# A nanobody against ribosomal protein bL17c

An arginine in a loop of the target, large ribosomal subunit protein bL17c, meets tyrosine and glutamate side chains of the starting nanobody. All structures and binding changes here are computational predictions rather than experimental observations.

Target sequence: MNHGISGRKFGRYSGHRKSLLVNLAKELIEHEQIITTVYKAKDIRPVVEKLVTLAKRGDLHSRRRALSFFYNDEVIVSKLFDKLAPRYNQRNGGYLRIIKAGFRKGDCAPIAVIEFVDRDITAKKGRVVPNQVQSNIAE

Starting nanobody: QVQLVESGGGLVQAGGSLRLSCAASGFTIKNEVMYWYRQAPGKEREWVAAISLRGGTTEYADSVKGRFTISRDNAKNTVYLQMNSLKPEDTAVYYCYVLLRGEYWGQGTQVTVSA

Predicted starting complex, target first:
């Protein structure tokens, strides 16, 4: 298929854009369900799905690539490799779904829920107790 | 105050049907994604179905696809789950759920499917 060097679809972003994508990906992996704009959800879906597929490989090279993307965040990478990859081992892509919700007040941005299929519903309870921390959807 | 109240659960024989209702108050469901989850005895709560704003998109867990239908009546601020061809493995407490600024769950309604 794409022989050679083209295997890094998620790695060539500007510094500001990459930082935004990394933070959004961390939140999605940590909580497994987030509210964001449709645009951000569509941007992050292929990134996170490729990371899950990468983690399913399970080798050291794959882990180092994930660590590089996440700026060496061991907590997120450990969850990706130890919990998410095994959960989706039998699924070939399609780990996330996007469901359109209403519009954000103010700028009327279209809003969506992005979530893992078969998500762990306790992920938010164990990691984020105050729901106002979800303000990464950026009011 | 956001509140979700499920109803319509009960005992039914395998192959039967039930329709669950989730009455919402404290917000309008019109612009929200609404969900059904279920929790079988001794198991973790699992997703069953979701419906987008205005009902344009519905999604189902593989185990219920083709048998269950989620719908909404925005005028009544109510979400429904029509469950057909019920199986004993569908026995669970069924929960309505919405993600707004925080998570909101209903109290649940018991569905029991006998062989």
């Amino acid at each position: 298929m794409n022989h050679g060097i083209s295997g890094r679809k998620f790695g060539r972003y500007s510094g500001h854009r990459k930082s935004l994508l990394v933070n959004l990906a961390k939140e999605l992996i940590e909580h497994e369900q987030i509210i964001t704009t449709v645009y951000k959800a569509k941007d992050i879906r292929p990134v996170v799905e490729k990371l899950v597929t990468l983690a399913k490989r399970g080798d050291l090279h794959s882990r180092r690539r994930a660590l590089s993307f996440f700026y060496n965040d061991e907590v997120i990478v450990s969850k990706l490799f130890d919990k998410l990859a095994p959960r989706y081992n039998q699924r070939n892509g399609g780990y996330l779904r996007i469901i359109k919700a209403g519009f954000r007040k103010g700028d009327c941005a279209p809003i969506a829920v992005i979530e893992f299929v078969d998500r762990d519903i306790t992920a938010k309870k164990g990691r984020v107790v105050p729901n106002q921390v979800q303000s990464n959807i950026a009011e | 105050q956001v509140q979700l109240v499920e109803s319509g659960g009960g005992l039914v024989q395998a192959g039967g049907s039930l329709r669950l209702s989730c009455a919402a108050s404290g917000f309008t469901i019109k612009n929200e994604v609404m969900y059904w989850y279920r929790q079988a005895p001794g198991k973790e709560r699992e997703w069953v179905a979701a419906i987008s704003l205005r009902g344009g998109t519905t999604e189902y867990a593989d185990s219920v696809k083709g048998r269950f239908t989620i719908s909404r009546d925005n005028a009544k601020n109510t979400v429904y789950l029509q469950m057909n061809s019920l199986k004993p493995e569908d026995t669970a407490v069924y929960y309505c759920y919405v993600l707004l600024r925080g998570e909101y769950w209903g109290q649940g309604t018991q569905v029991t499917v006998s062989a």

Numbering is sequential along each chain, with no antibody scheme. The arginine is target Arg119, and the site extends across strands carrying Gln33, Ile35, Ile99 and Glu115. Every substitution is in the binder, and each mutant is compared with the baseline, the best design so far.

## CDR3 and CDR1

Q: True or false: glutamine in place of Gly102, with aspartate in place of Glu103, would favor binding.

A: False; predicted binding is much weaker. Glu103 forms a salt bridge with target Arg119, whereas the shorter aspartate pairs with Lys124 in a shifted pose. Gln102 only grazes the target. Losing the Arg119 pairing may contribute.

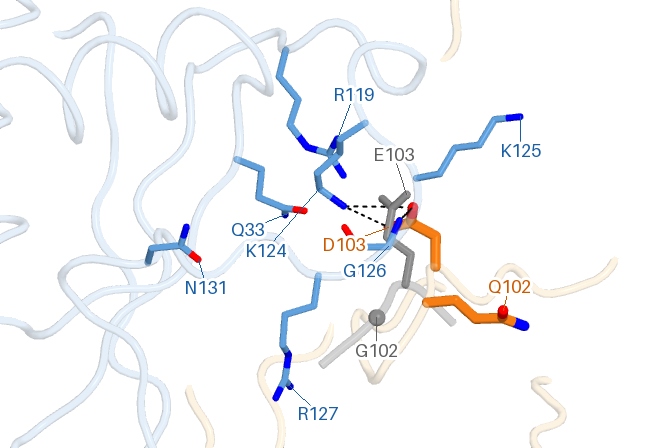
Gln102 and Asp103 near target Arg119, Lys124 and Gly126, with old side chains gray, new ones orange and target residues blue. Dashes in these pictures mark polar contacts in a single prediction; the text counts only contacts that most of the models share.

Q: Is predicted binding preserved, improved or reduced with isoleucine in place of Met34?

A: Improved, and this becomes the baseline. Neither CDR1 side chain steadily touches the target, so the effect is probably indirect. The pose shifts, bringing binder Asn31 against target Gly102, and binder Ser52 and Arg54 to target Lys100.

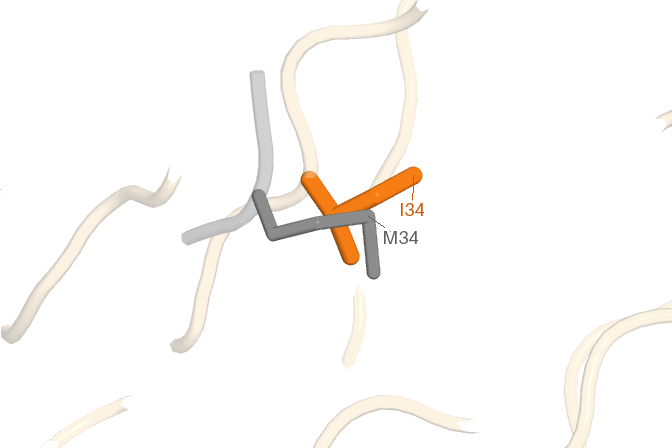
Isoleucine in place of Met34, with no target residue near enough to show.

Q: Is isoleucine in place of Gly102, with aspartate in place of Glu103, predicted to strengthen or weaken binding?

A: Predicted to weaken it. Asp103 again trades target Arg119 for Lys124, and Ile102 finds no lasting partner. Glutamate's extra reach seems useful, although neither mutant tests aspartate alone.

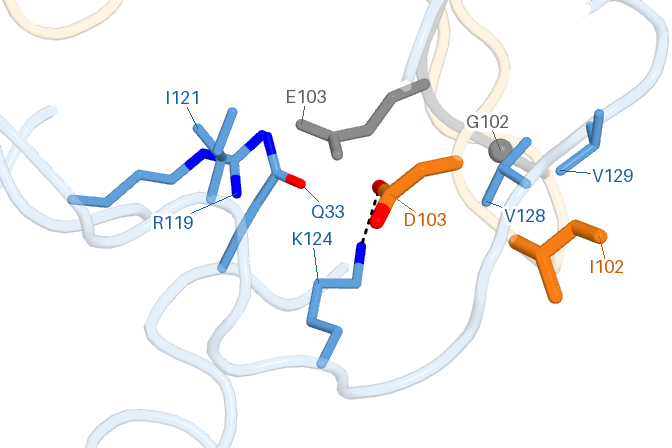
Ile102 and Asp103 near target Arg119, Lys124 and Val129.

## Facing the target's strands

Q: True or false: threonine in place of Ala50, with glutamate in place of Leu100, would favor binding.

A: False; it is expected to disfavor binding strongly. Ala50 in CDR2 lightly touches target Ile99, and Leu100 in CDR3 brushes target Ile35. The mutant cannot be placed reliably, so contacts do not explain the loss.

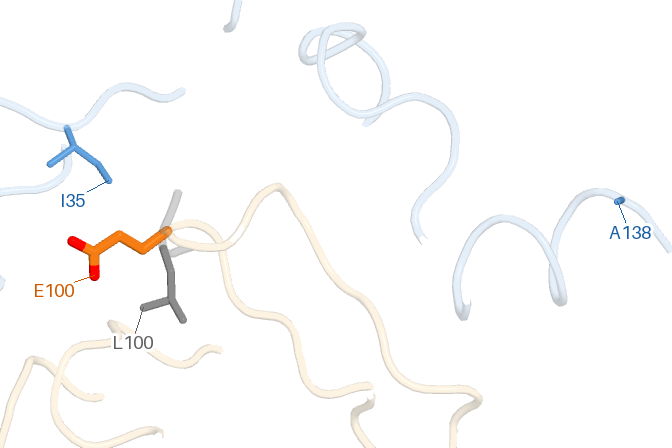
Glutamate in place of Leu100, near target Ile35 and Ala138.

Q: Is modelled binding preserved, improved or reduced with phenylalanine in place of both Tyr35 and Tyr97?

A: Greatly reduced, with no dependable pose. In the baseline, Tyr35 in CDR1 hydrogen-bonds to target Gln33 and Glu115, and Tyr97 in CDR3 to Gln33 and Arg119. Phenylalanine keeps the ring without the hydroxyl, suggesting that at least one hydroxyl matters.

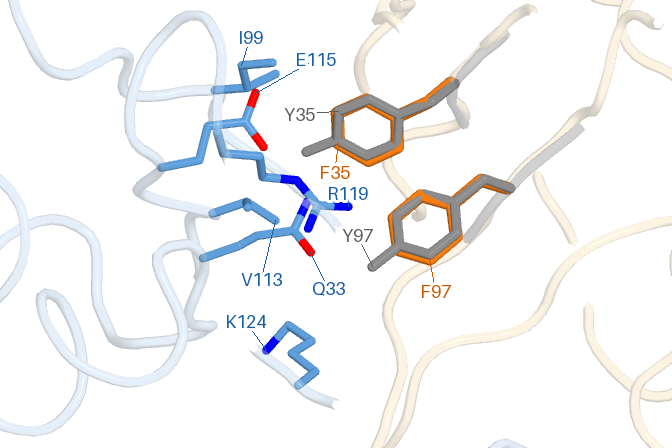
Phe35 and Phe97, laid onto the earlier pose, near target Gln33, Glu115 and Arg119.

Q: Is aspartate in place of Asn31, with alanine in place of Leu53, predicted to strengthen or weaken binding?

A: Predicted to strengthen it, and both join the baseline. In CDR2, where Leu53 has no steady contact, Ala53 rests against target Ala101 and forms a backbone-to-backbone hydrogen bond with Lys100. A smaller side chain may let the chains approach. Asp31 loses the backbone bond to target Gly102, and the credit cannot be divided.

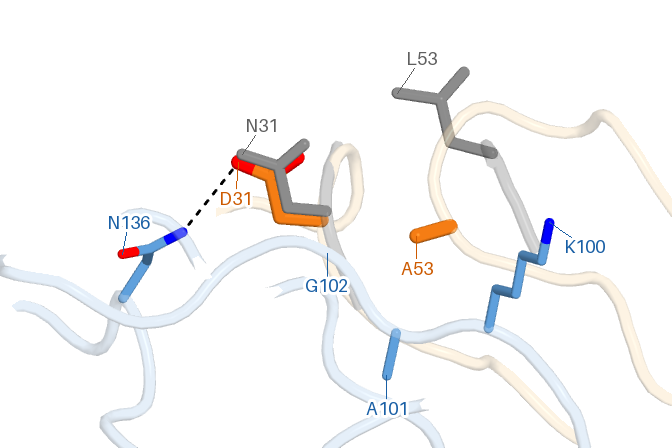
Asp31 and Ala53 near target Lys100, Ala101 and Gly102.

Q: True or false: asparagine in place of Leu99 would favor binding.

A: False; computed binding falls sharply. This CDR3 leucine lies against target Gln33, Ile35 and Lys124. Asparagine exchanges that packing for a backbone hydrogen bond with target Arg119 in a shifted pose, apparently poor compensation for nonpolar contact.

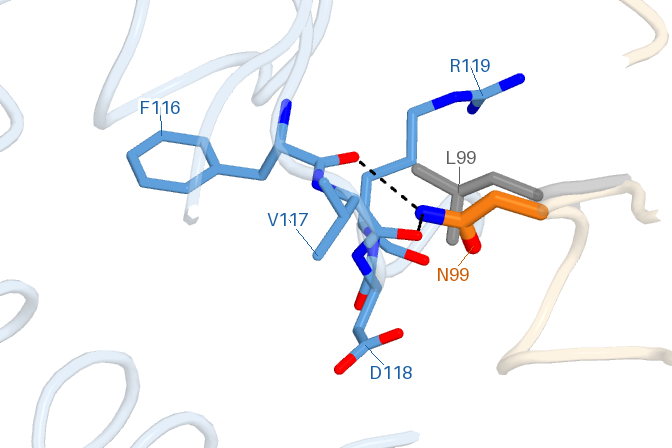
Asparagine in place of Leu99 near target Asp118 and Arg119, with the old binder laid onto the new pose.

Q: Is predicted binding preserved, improved or reduced with threonine in place of Ser52?

A: Greatly reduced. Either residue only skims target Ile99 and Lys100, but binder Ala53 loses its backbone bond and binder Val33 leaves target Val113. The added methyl group may disturb the fit of CDR2.

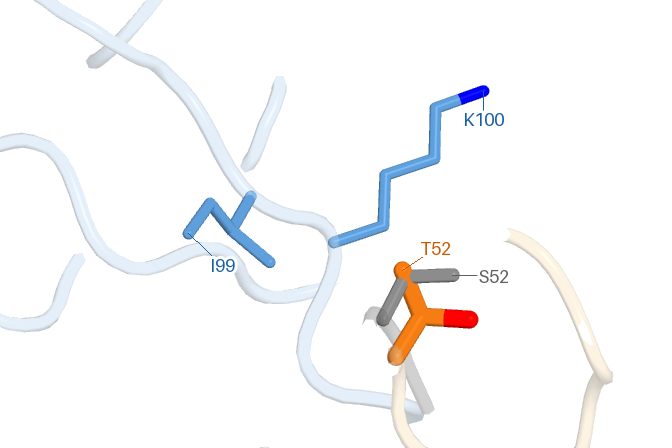
Threonine in place of Ser52, near target Ile99 and Lys100.

Q: Is leucine in place of Ala53, with tyrosine in place of Gly102, predicted to strengthen or weaken binding?

A: Predicted to weaken it. Tyr102 reaches target Gln134, but Leu53 gives up alanine's contacts with target Lys100 and Ala101. This fits a preference for a small residue at 53 without proving it.

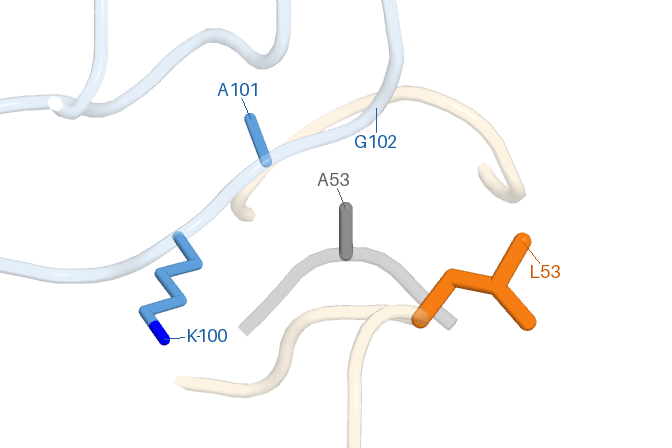
Leucine in place of Ala53, near target Lys100, Ala101 and Gly102.

Q: True or false: glutamate in place of Ala50, with tyrosine in place of Leu100, would favor binding.

A: False; modelled binding is far weaker, and no trustworthy pose emerges. Bulk or charge beside hydrophobic target Ile99 could be responsible, but so could the tyrosine.

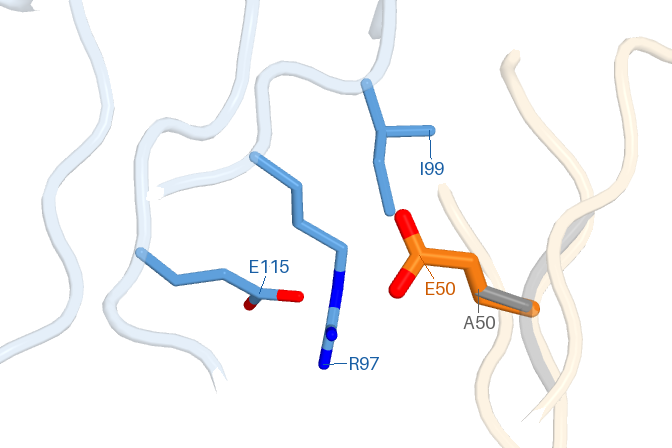
Glutamate in place of Ala50, laid onto the earlier pose, near target Arg97, Ile99 and Glu115.

Q: Is computed binding preserved, improved or reduced with leucine in place of Phe27 and serine in place of Leu100?

A: Roughly preserved, and the baseline stays. Position 27 in CDR1 makes no stable contact, and serine brushes target Ile35 as leucine does. This tolerance at 100 casts suspicion on position 50 in the earlier pairs.

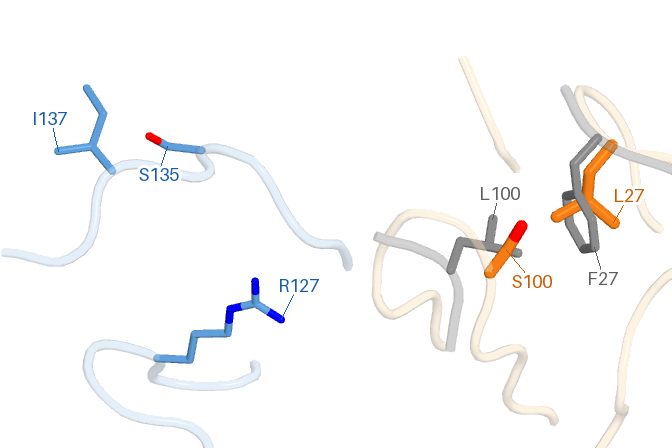
Leu27 and Ser100, with target Arg127, Ser135 and Ile137.

## The polar patch and the rim

Q: Is asparagine in place of Tyr97 predicted to strengthen or weaken binding?

A: Predicted to weaken it. The hydrogen bonds to target Gln33 and Arg119 disappear, as does packing against Gln33. Asparagine is polar but probably too short to span these partners.

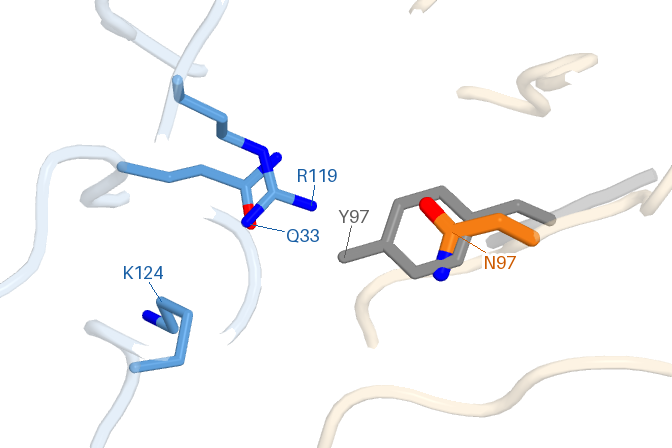
Asparagine in place of Tyr97, near target Gln33, Arg119 and Lys124.

Q: True or false: asparagine in place of Arg54, with lysine in place of Leu100, would favor binding.

A: True; predicted binding improves, and both enter the baseline. Asn54 loses a faint touch on target Phe103, and the lysine only grazes target Ile35. The benefit may be indirect: binder Asp31 gains packing and a backbone bond with target Gly102, and binder Leu99 adds target Ile34.

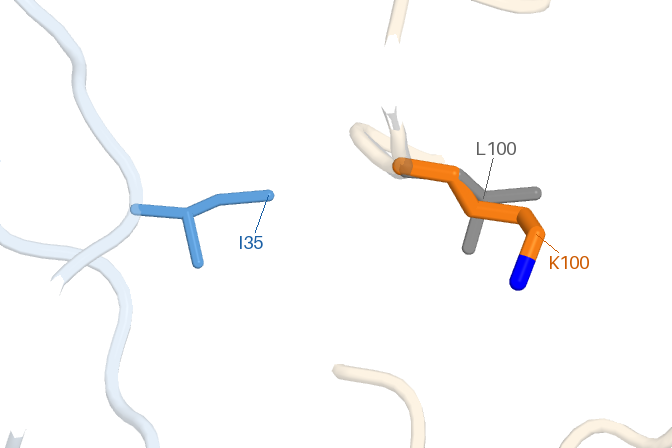
Lysine in place of Leu100 near target Ile35, with the old binder laid onto the new pose.

Q: Is expected binding preserved, improved or reduced with leucine in place of Tyr97 and valine in place of Tyr104?

A: Greatly reduced. Leucine's side chain cannot hydrogen-bond to target Gln33 or Arg119, a likely cost. Position 104 in CDR3 has no steady contact either way, though valine could alter the loop's shape.

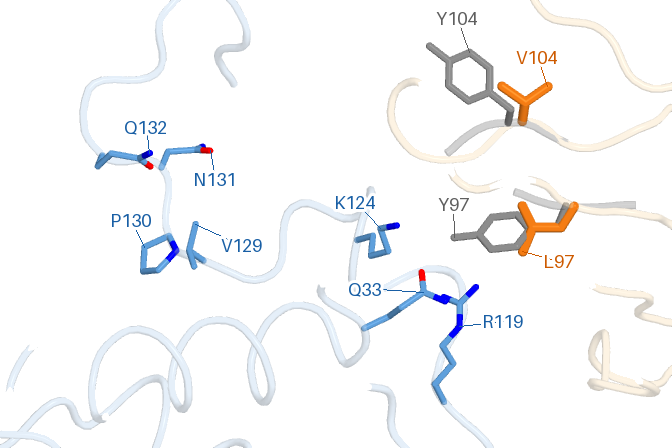
Leu97 and Val104, with target Gln33, Arg119 and Pro130.

## Along the target's backbone

Q: Is tyrosine in place of Ile51, with aspartate in place of Ala53, predicted to strengthen or weaken binding?

A: Predicted to weaken it. Neither new CDR2 residue holds a contact. The pose shifts, and the backbone bonds from binder positions 53 and 31 to target Lys100 and Gly102 are lost, perhaps through added bulk or charge.

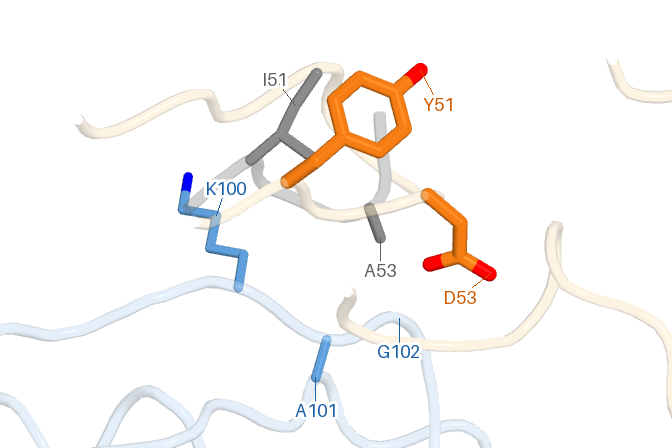
Tyr51 and Asp53 near target Lys100, Ala101 and Gly102.

Q: True or false: histidine in place of Asp31, with glutamate in place of Gly102, would favor binding.

A: False; predicted binding is about the same, and neither is kept. His31 retains the bond to target Gly102, plausibly because it uses only backbone atoms. Glu102 merely brushes target Arg127.

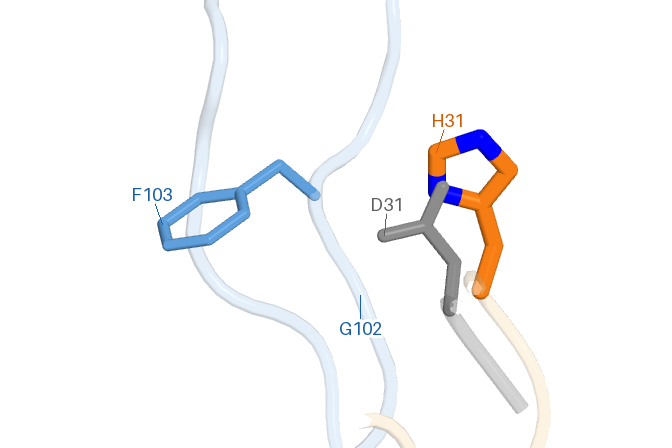
Histidine in place of Asp31, near target Gly102 and Phe103.

## The whole interface

The best design overall: QVQLVESGGGLVQAGGSLRLSCAASGFTIKDEVIYWYRQAPGKEREWVAAISANGGTTEYADSVKGRFTISRDNAKNTVYLQMNSLKPEDTAVYYCYVLKRGEYWGQGTQVTVSA

It carries Asp31, Ile34, Ala53, Asn54 and Lys100. Its interface is confidently modelled, and its predicted binding is far better than the starting nanobody's.

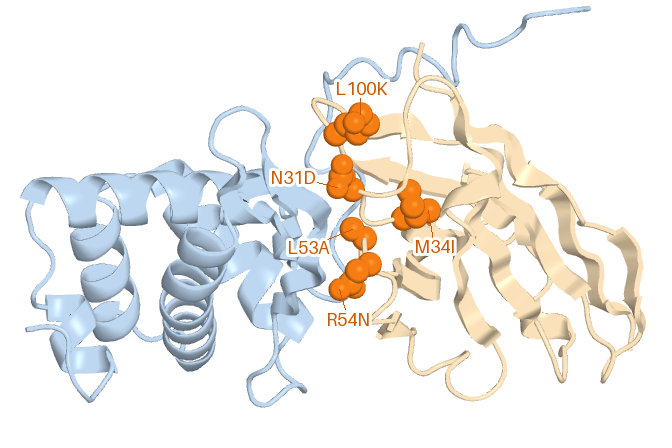
The final complex, with the target pale blue, the binder pale orange and substituted side chains as orange spheres.

The predictions favor tyrosines at binder positions 35 and 97 for the polar patch of target Gln33, Glu115 and Arg119, with binder Glu103 long enough to reach that arginine. Nonpolar Val33 and Leu99 cover the target's strands. In the untested framework, Tyr37, Arg45 and Trp105 meet target Ile121, and Trp47 meets target Arg97.

They also favor isoleucine at 34 and a compact CDR2, with Ala50, Ser52 and Ala53, alongside backbone pairing to target Lys100 and Gly102. They argue against enlarging those CDR2 residues, stripping the tyrosine hydroxyls, shortening Glu103 or putting polar asparagine at 99, although several of these lessons rest on paired substitutions.